# Changes to a minibinder against a DUF4303 protein

The target was a DUF4303 domain-containing protein from Pseudomonadota.

Target sequence: MPPTPSPPATPWDAFLAATGLEALLRELTLHTLAEARRTWPGAPAGFAFNCSAAWGDVHISLASDPARAAMEPPDWEHECAEAELPASAVLWRARYEPVRERYEAERVQHASYPEGFLGTLRHLLARMEREGVFADAPGIRLLVTEVDADTAVEEAALAQVRRNLGLLA

Starting binder: QKTQSYLGKILFEQWMAGKDDKSERAQEFRQYVIRQLKRLVAKYEREGDDPEALEYLKARLAEVEA

Predicted structure:
């Protein structure tokens, strides 16, 4: 389906168009999930984009069981799975780090970038859920989380995006 | 079993790449890295199962704070 051609409406839309951030993160995340499934037994009980919108950091955190998943993602067994898995580590450094550097450089001129960044991560996670990426892990806890953020606020923000995509009533 | 602090290494390397930048933004990033390294030190002290990673984290925290 060809995209509707139009100029970007906001600075964040321009950043997304220039970098392909959402598509890139989807590709990298699917690669990392596949590598994780080949490397560690069982389906994960938790998945998080563990991030910092101030700096454009994104890490994939994975929890191996529900007791661990009930904790915060920094306390999960795999706080930074994409760096722990060797093929993913090479790919993320090569493909994501230049985007993070560009985000950091441009953010000082665009106050809307942190909100856009988080919104893009939430939208991507909810889309992957809708598309069945986590279908083999029923009950998996899904989060987009930041250092020093209130987890209840973060969960509510993701839940609203999930409702907007028809995943919740 | 994961026994390394991959996040600590990444954050320290990101700080090192820009350590000569004296802007307010760079000082804000330094404070963010300090907070994360302190959290990681506390985590590894509490868990007690990887003294090499704990030593690494303490040394990196001291370097960022200097």
């Amino acid at each position: 389906m060809p995209p509707t051609p139009s100029p970007p409406a906001t600075p964040w839309d321009a950043f997304l168009a220039a970098t392909g951030l959402e598509a890139l993160l989807r590709e990298l995340t699917l690669h990392t999930l596949a590598e994780a499934r080949r490397t560690w037994p069982g389906a994960p009980a938790g998945f998080a984009f563990n991030c910092s919108a101030a700096w454009g950091d994104v890490h994939i955190s994975l929890a191996s069981d529900p007791a661990r998943a009930a904790m915060e993602p920094p306390d999960w067994e795999h706080e930074c799975a994409e760096a722990e898995l060797p093929a993913s580590a090479v790919l993320w450094r090569a493909r994501y780090e230049p985007v993070r550097e560009r985000y950091e450089a441009e953010r000082v001129q665009h106050a809307s970038y942190p909100e856009g960044f988080l919104g893009t991560l939430r939208h991507l996670l909810a889309r992957m859920e809708r598309e069945g990426v986590f279908a083999d892990a029923p009950g998996i806890r899904l989060l987009v989380t930041e250092v020093d953020a209130d987890t209840a606020v973060e969960e509510a923000a993701l839940a609203q995006v999930r409702r907007n995509l028809g995943l919740l009533a | 079993q994961k026994t390394q602090s991959y996040l600590g290494k990444i954050l320290f390397e990101q700080w090192m790449a820009g350590k000569d930048d004296k802007s307010e933004r760079a000082q804000e990033f330094r404070q963010y890295v300090i907070r994360q390294l302190k959290r990681l030190v506390a985590k590894y002290e509490r868990e007690g199962d990887d003294p090499e990673a704990l030593e690494y984290l303490k040394a990196r925290l001291a370097e960022v704070e200097a």

All structures and effects on binding described here were computed, and none was tested experimentally.

## p.Lys2Phe, p.Ile10Val, p.Glu28Arg

Near the binder's N-terminus, Lys2 hydrogen-bonded to the backbone of target Glu77. Ile10 (helix 1) lay against target His59, and Glu28 (helix 2) against target Trp55. The predicted effect of changing them was negative. Arg28 still met Trp55, but Phe2 found no lasting partner and Val10 only grazed His59, probably weakening two attachments.

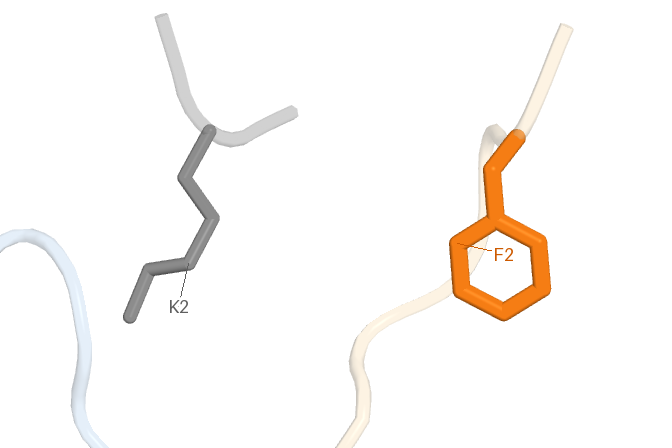
p.Lys2Phe with the old binder overlaid on the new pose, old side chain gray and new orange; target residues, blue elsewhere, are too distant to appear. Throughout, dashed lines are the polar contacts of just the one model drawn; the text follows the consensus of the predictions, so the two can differ.

## p.Leu11Tyr, p.Gln14Ile, p.Arg25Glu

In helix 1, Leu11 and Gln14 skimmed target Asp57. Arg25 (helix 2) contacted target Trp55, Val108 and the Glu104 backbone. Predicted affinity was lower. Tyr11 stayed peripheral, Ile14 met target Arg100, and Glu25 paired with target Arg107 but left Trp55, a loss that may have outweighed the new salt bridge.

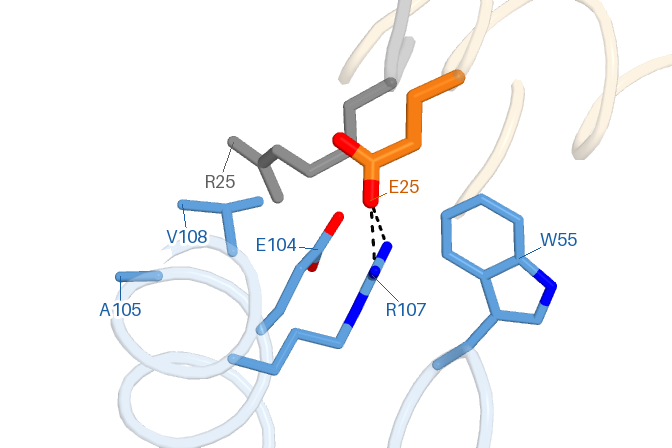
p.Arg25Glu near target Trp55, Glu104, Arg107 and Val108.

## p.Gln1Met, p.Gln14Arg

Terminal Gln1 had no stable contact, while Gln14 brushed target Asp57, Glu97 and Arg100. This variant was predicted to be advantageous and became the parent sequence. Met1 remained free. Arg14 formed a salt bridge with Asp57 and lay along Arg100, which likely compensated for their like charges and for Ile10 leaving target His59.

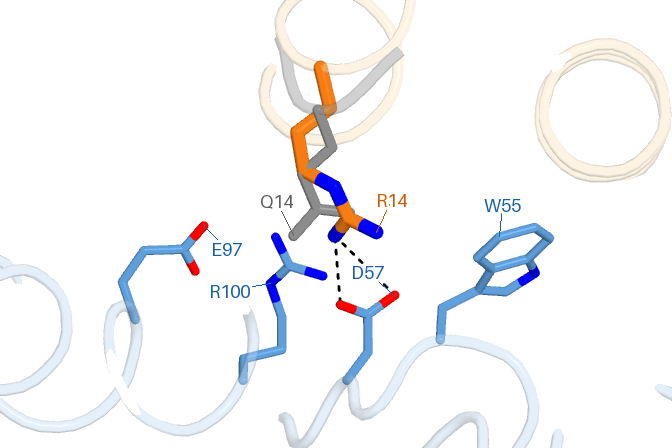
p.Gln14Arg with target Asp57, Glu97 and Arg100.

## p.Phe29Met, p.Arg39Tyr

On helix 2, Phe29 rested on target Trp55, while Arg39 paired with target Glu79 and touched Val147. The changes were predicted to be damaging. Met29 kept Trp55 and Tyr39 hydrogen-bonded to target Glu72, but the binder shifted, breaking contacts with target Pro74 and Asp75. Removing a positive charge from this acidic patch probably contributed.

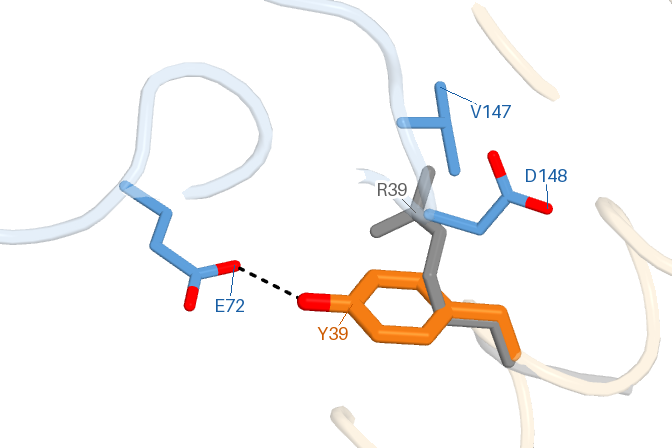
p.Arg39Tyr near target Glu72, Val147 and Asp148, with the old binder overlaid on the new pose.

## p.Arg14Gln, p.Arg25Lys, p.Phe29Trp

Arg14 held target Asp57, and Arg25 and Phe29 both leaned on target Trp55. The predicted effect was strongly negative. No reliable binding pose emerged, perhaps because the salt bridge and the fit around Trp55 were disturbed together.

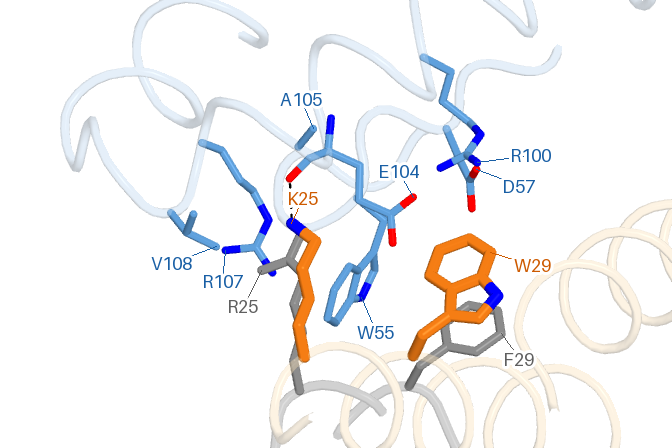
p.Arg25Lys and p.Phe29Trp near target Trp55, Glu104 and Val108.

## p.Thr3Ile, p.Leu7Ile, p.Glu28Asp

Thr3, in the N-terminal loop, hydrogen-bonded to target Glu77 and Glu84. Leu7 (helix 1) touched target His59, and Glu28 target Trp55. These changes were predicted to be tolerated, and the parent sequence stayed. Ile3 lost its contacts, but Asp28 retained Trp55 and Ile7 reached His59, Glu79 and Cys80, suggesting that similar side chains fitted at both sites.

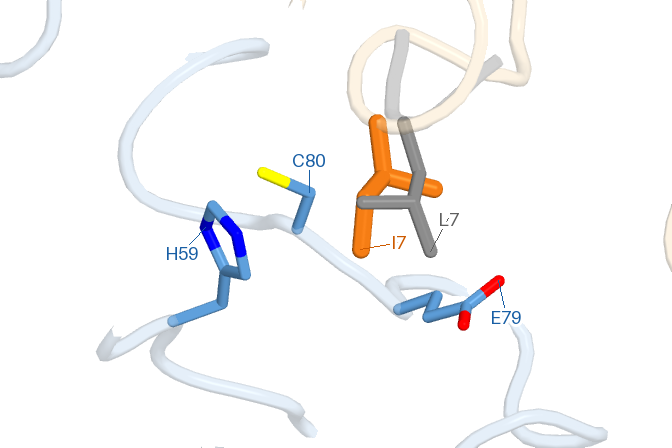
p.Leu7Ile with target His59, Glu79 and Cys80.

## p.Arg25Trp, p.Glu28Tyr, p.Leu40His

Along helix 2, Arg25 and Glu28 flanked target Trp55, and Leu40 grazed target Glu79. Predicted affinity came out lower. Both new aromatics met Trp55, and His40 hydrogen-bonded to Glu79, but contacts with target Ala83 and Pro74 disappeared. The added bulk may have unsettled the wider fit.

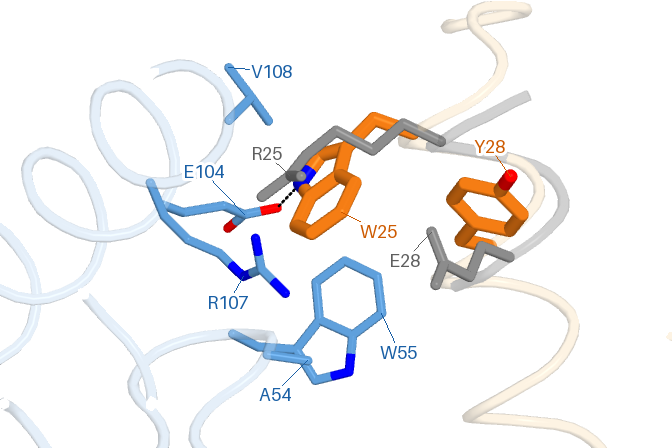
p.Arg25Trp and p.Glu28Tyr around target Ala54, Trp55 and Glu104.

## p.Leu7Phe, p.Phe29Met, p.Gln36Ala

Leu7 and Phe29 sat against target His59 and Trp55, respectively, and Gln36 (helix 2) against target Val147. The variant was predicted to be severely damaging. Phe7 and Met29 kept their partners, but Ala36 hardly reached Val147, the binder moved, and Arg39 lost target Glu79. Altered side-chain volumes plausibly reseated the helices.

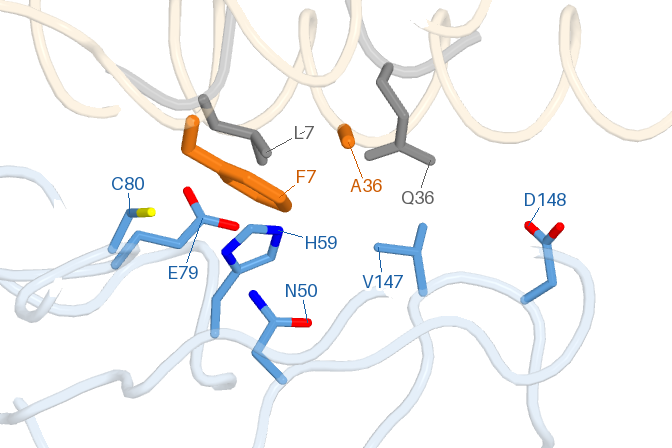
p.Leu7Phe and p.Gln36Ala near target His59, Glu79 and Val147.

## p.Phe29Val, p.Glu47Asn

Phe29 contacted target Trp55, and Glu47, late in helix 2, paired with target Arg68. The predicted effect was negative. Asn47 lost that salt bridge, while Val29 still touched Trp55, presumably covering less of its broad ring.

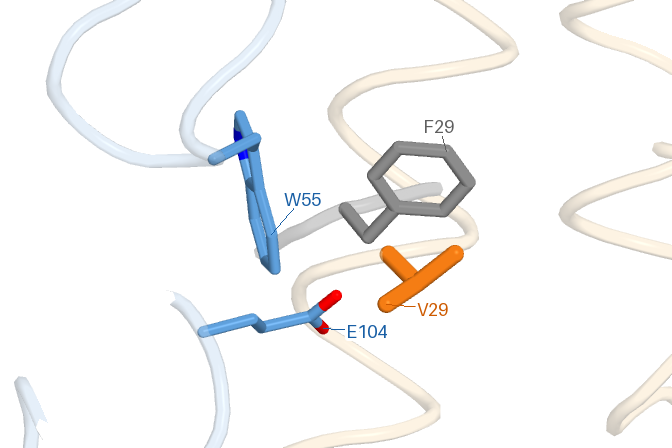
p.Phe29Val beside target Trp55 and Glu104.

## p.Arg14Leu, p.Phe29Tyr

Arg14 was paired with target Asp57, and Phe29 adjoined target Trp55. Predicted affinity was much lower. Leu14 only skimmed the charged patch and could form no salt bridge, a likely cause. Tyr29 stayed on Trp55, although its hydroxyl may also have cost something.

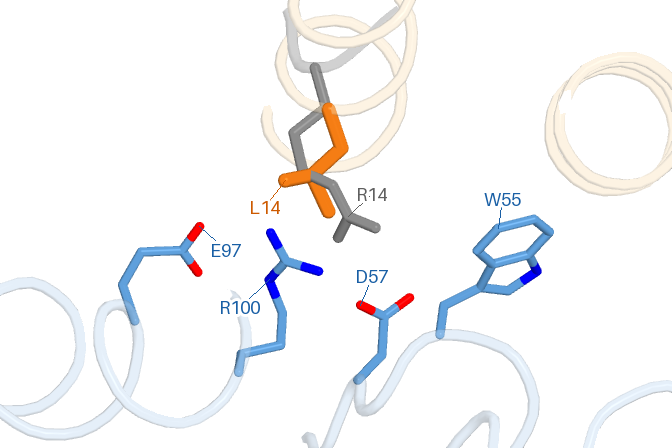
p.Arg14Leu near target Asp57, Glu97 and Arg100.

## p.Leu7His, p.Glu28Met, p.Arg39Phe

Leu7 touched target His59, Glu28 touched target Trp55, and Arg39 formed a salt bridge with target Glu79. The combination was predicted to be highly damaging. The binder could not be placed with confidence, so blaming the lost charge at position 39 would be tentative.

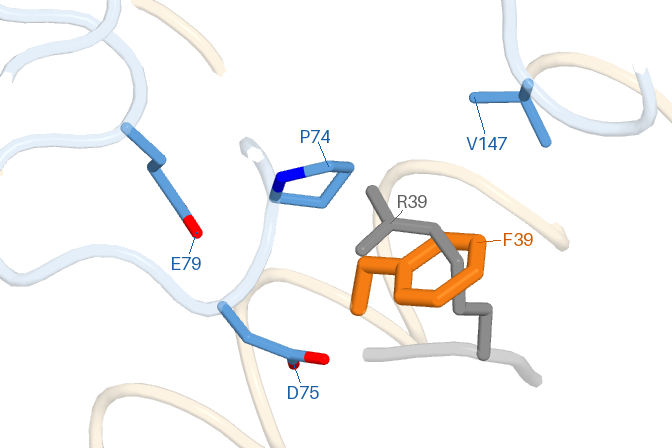
p.Arg39Phe near target Pro74, Asp75, Glu79 and Val147.

## p.Leu7Phe, p.Arg25Glu

Leu7 lay on target His59, and Arg25 on target Trp55 and Val108, near Arg107. The predicted effect proved negative. Phe7 spread across His59, Glu79 and Cys80, while Glu25 kept only Val108. Relieving the repulsion from Arg107 apparently did not offset leaving Trp55 or accommodating a ring at position 7.

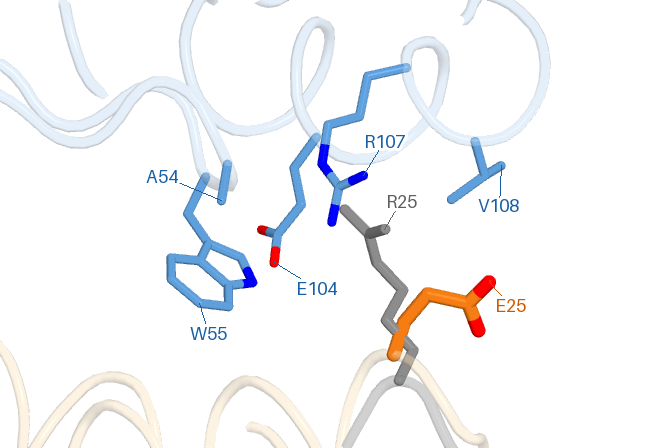
p.Arg25Glu with target Trp55, Arg107 and Val108.

## p.Leu7Tyr, p.Gln36Lys, p.Arg46His

Leu7 met target His59, Gln36 met target Val147, and Arg46 (helix 2) paired with target Asp75. The variant had far lower predicted affinity. Tyr7 and Lys36 maintained contact, but His46 let go. The missing salt bridge and another ring at position 7 were both plausible causes.

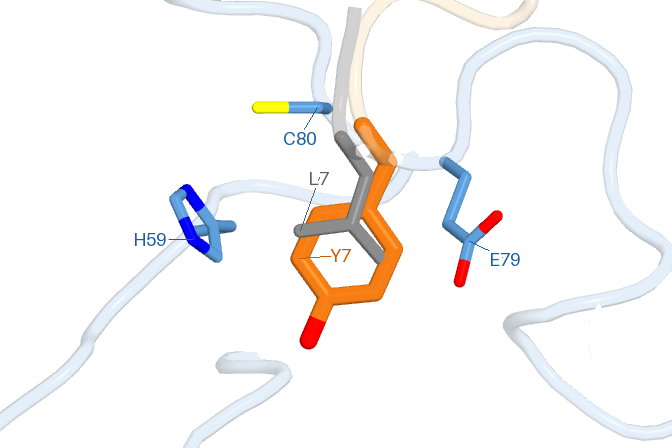
p.Leu7Tyr against target His59, Glu79 and Cys80.

## p.Met16Gln, p.Tyr56Lys, p.Ala62Lys

Binder Met16 (helix 1), Tyr56 and Ala62 (both helix 3) had no persistent target contacts. The predicted effect was positive, making this the parent sequence. The replacements also stayed off the interface, so contacts did not explain the gain. A more polar, more positive surface might suit this acidic target.

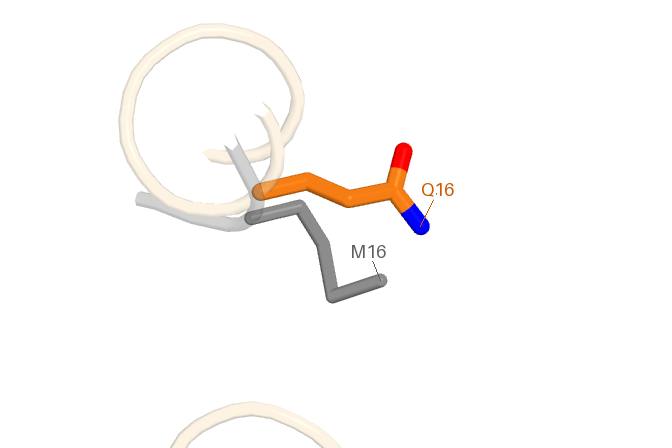
p.Met16Gln, with no target residue close enough to show.

## p.Lys9Asn, p.Gln31Lys, p.Glu47Asp

Lys9 (helix 1) and Gln31 (helix 2) had no regular partners, whereas Glu47 paired with target Arg68. Predicted affinity was essentially unchanged, and the parent sequence was retained. None of the replacements held the target, suggesting that the Arg68 bridge was dispensable and that p.Phe29Val had driven the earlier loss with p.Glu47Asn.

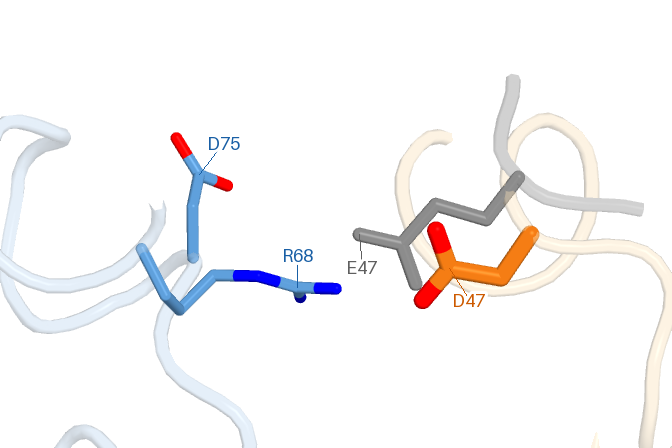
p.Glu47Asp near target Arg68 and Asp75.

## p.Tyr6Leu, p.Gln36Phe, p.Lys43Asn

Tyr6 (helix 1) covered target Ala83 and Glu84, and Gln36 touched target Val147. Lys43 (helix 2) bound target Glu79 and the Pro74 backbone. The predicted effect was sharply negative. Leu6 and Phe36 kept their neighbors, but Asn43 merely brushed Asp75, and Arg39 also released Glu79. Losing both salt bridges probably mattered.

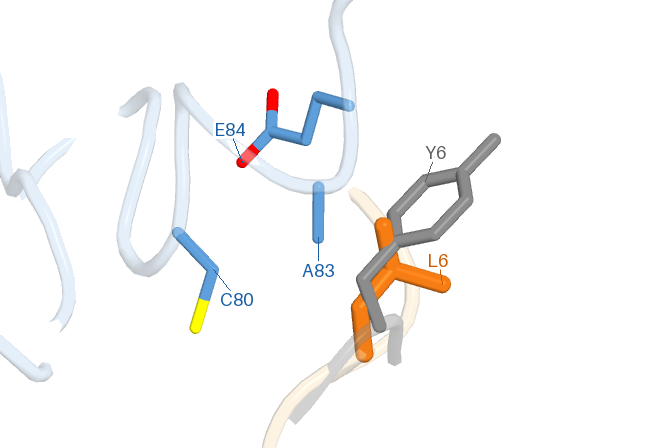
p.Tyr6Leu beside target Cys80, Ala83 and Glu84.

## p.Thr3Ser, p.Glu24Pro, p.Asp50Asn

In the current parent sequence, loop residues Thr3 and Asp50 and helix 2 residue Glu24 made no lasting target contact. Changing them was predicted to be advantageous, and they were carried forward. The replacements remained unengaged, but binder Lys2 and Ser5 gained bonds to target Glu79 as Arg39 released it. The benefit was presumably indirect, perhaps from removing two negative charges or from proline stabilizing the start of helix 2.

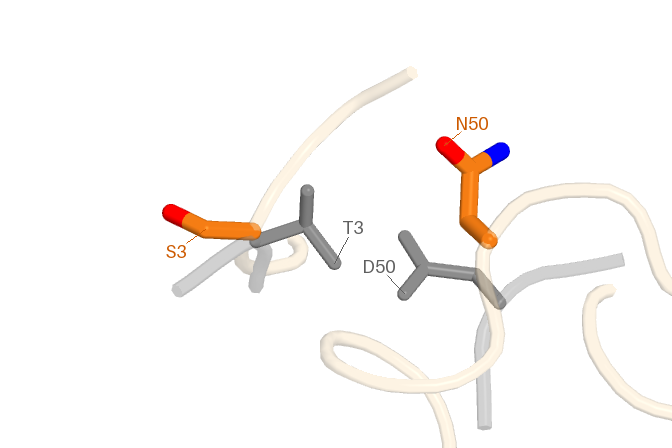
p.Thr3Ser and p.Asp50Asn, with no target residue within drawing range.

## p.Lys9Gln, p.Arg14Lys, p.Glu28Pro

Lys9 now lay near target Arg93, Arg14 engaged target Asp57 and Arg100, and Glu28 touched target Trp55. Predicted affinity was lower. Gln9 had no partner, Lys14 kept the salt bridge but no longer rested on Arg100, and Pro28 still met Trp55. The lost packing or a proline within the helix could have been responsible.

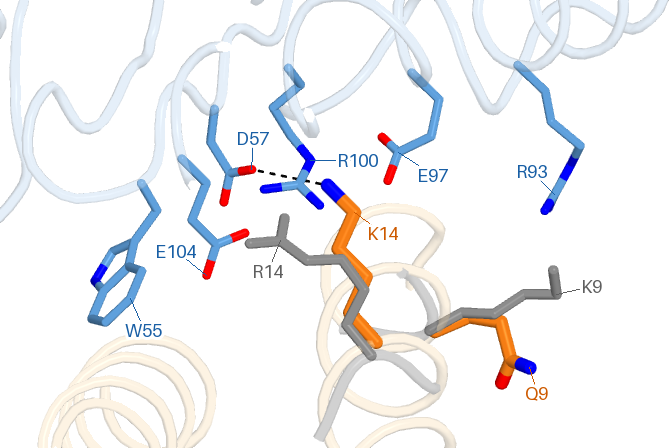
p.Arg14Lys and p.Lys9Gln near target Asp57, Arg93 and Arg100.

## The final design

The best design combined p.Gln1Met, p.Thr3Ser, p.Gln14Arg, p.Met16Gln, p.Glu24Pro, p.Asp50Asn, p.Tyr56Lys and p.Ala62Lys. Its interface was modeled confidently, with predicted affinity far higher than at the start.

Final binder: MKSQSYLGKILFERWQAGKDDKSPRAQEFRQYVIRQLKRLVAKYEREGDNPEALEKLKARLKEVEA

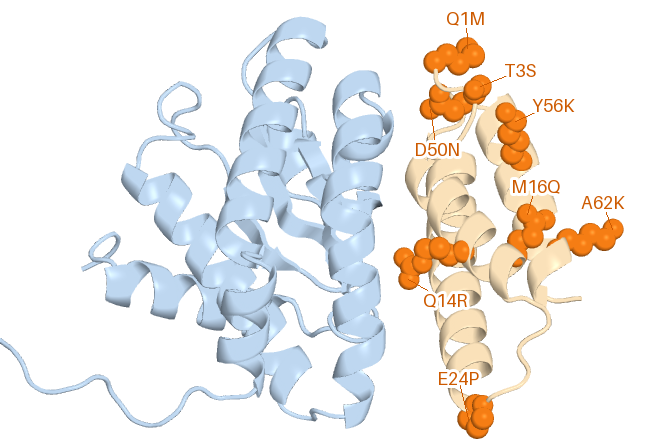
The final complex, target pale blue and binder pale orange, with changed side chains as orange spheres.

## What the predictions favored

Because changes came in groups, individual preferences remain inferences. The predictions favored positive binder side chains facing the target's acids: Arg14 at Asp57, Arg35 at Asp148, and Arg39, Lys43 and Arg46 around Asp75 and Glu79. Target Trp55 was best served by binder Arg25, Phe29 and Tyr32, with glutamate or aspartate at position 28.

Elsewhere on the binder, the models favored leucine or isoleucine at position 7 against target His59, Tyr6 over target Ala83, and Gln36 against target Val147. Polar or positive residues away from the interface also appeared helpful.

The changes to avoid were rings at binder position 7, loss of charge at 14, 39, 43 or 46, and replacement of Arg25, Phe29 or Gln36. Each appeared only in variants with lower predicted affinity, even when the new side chain still touched the target.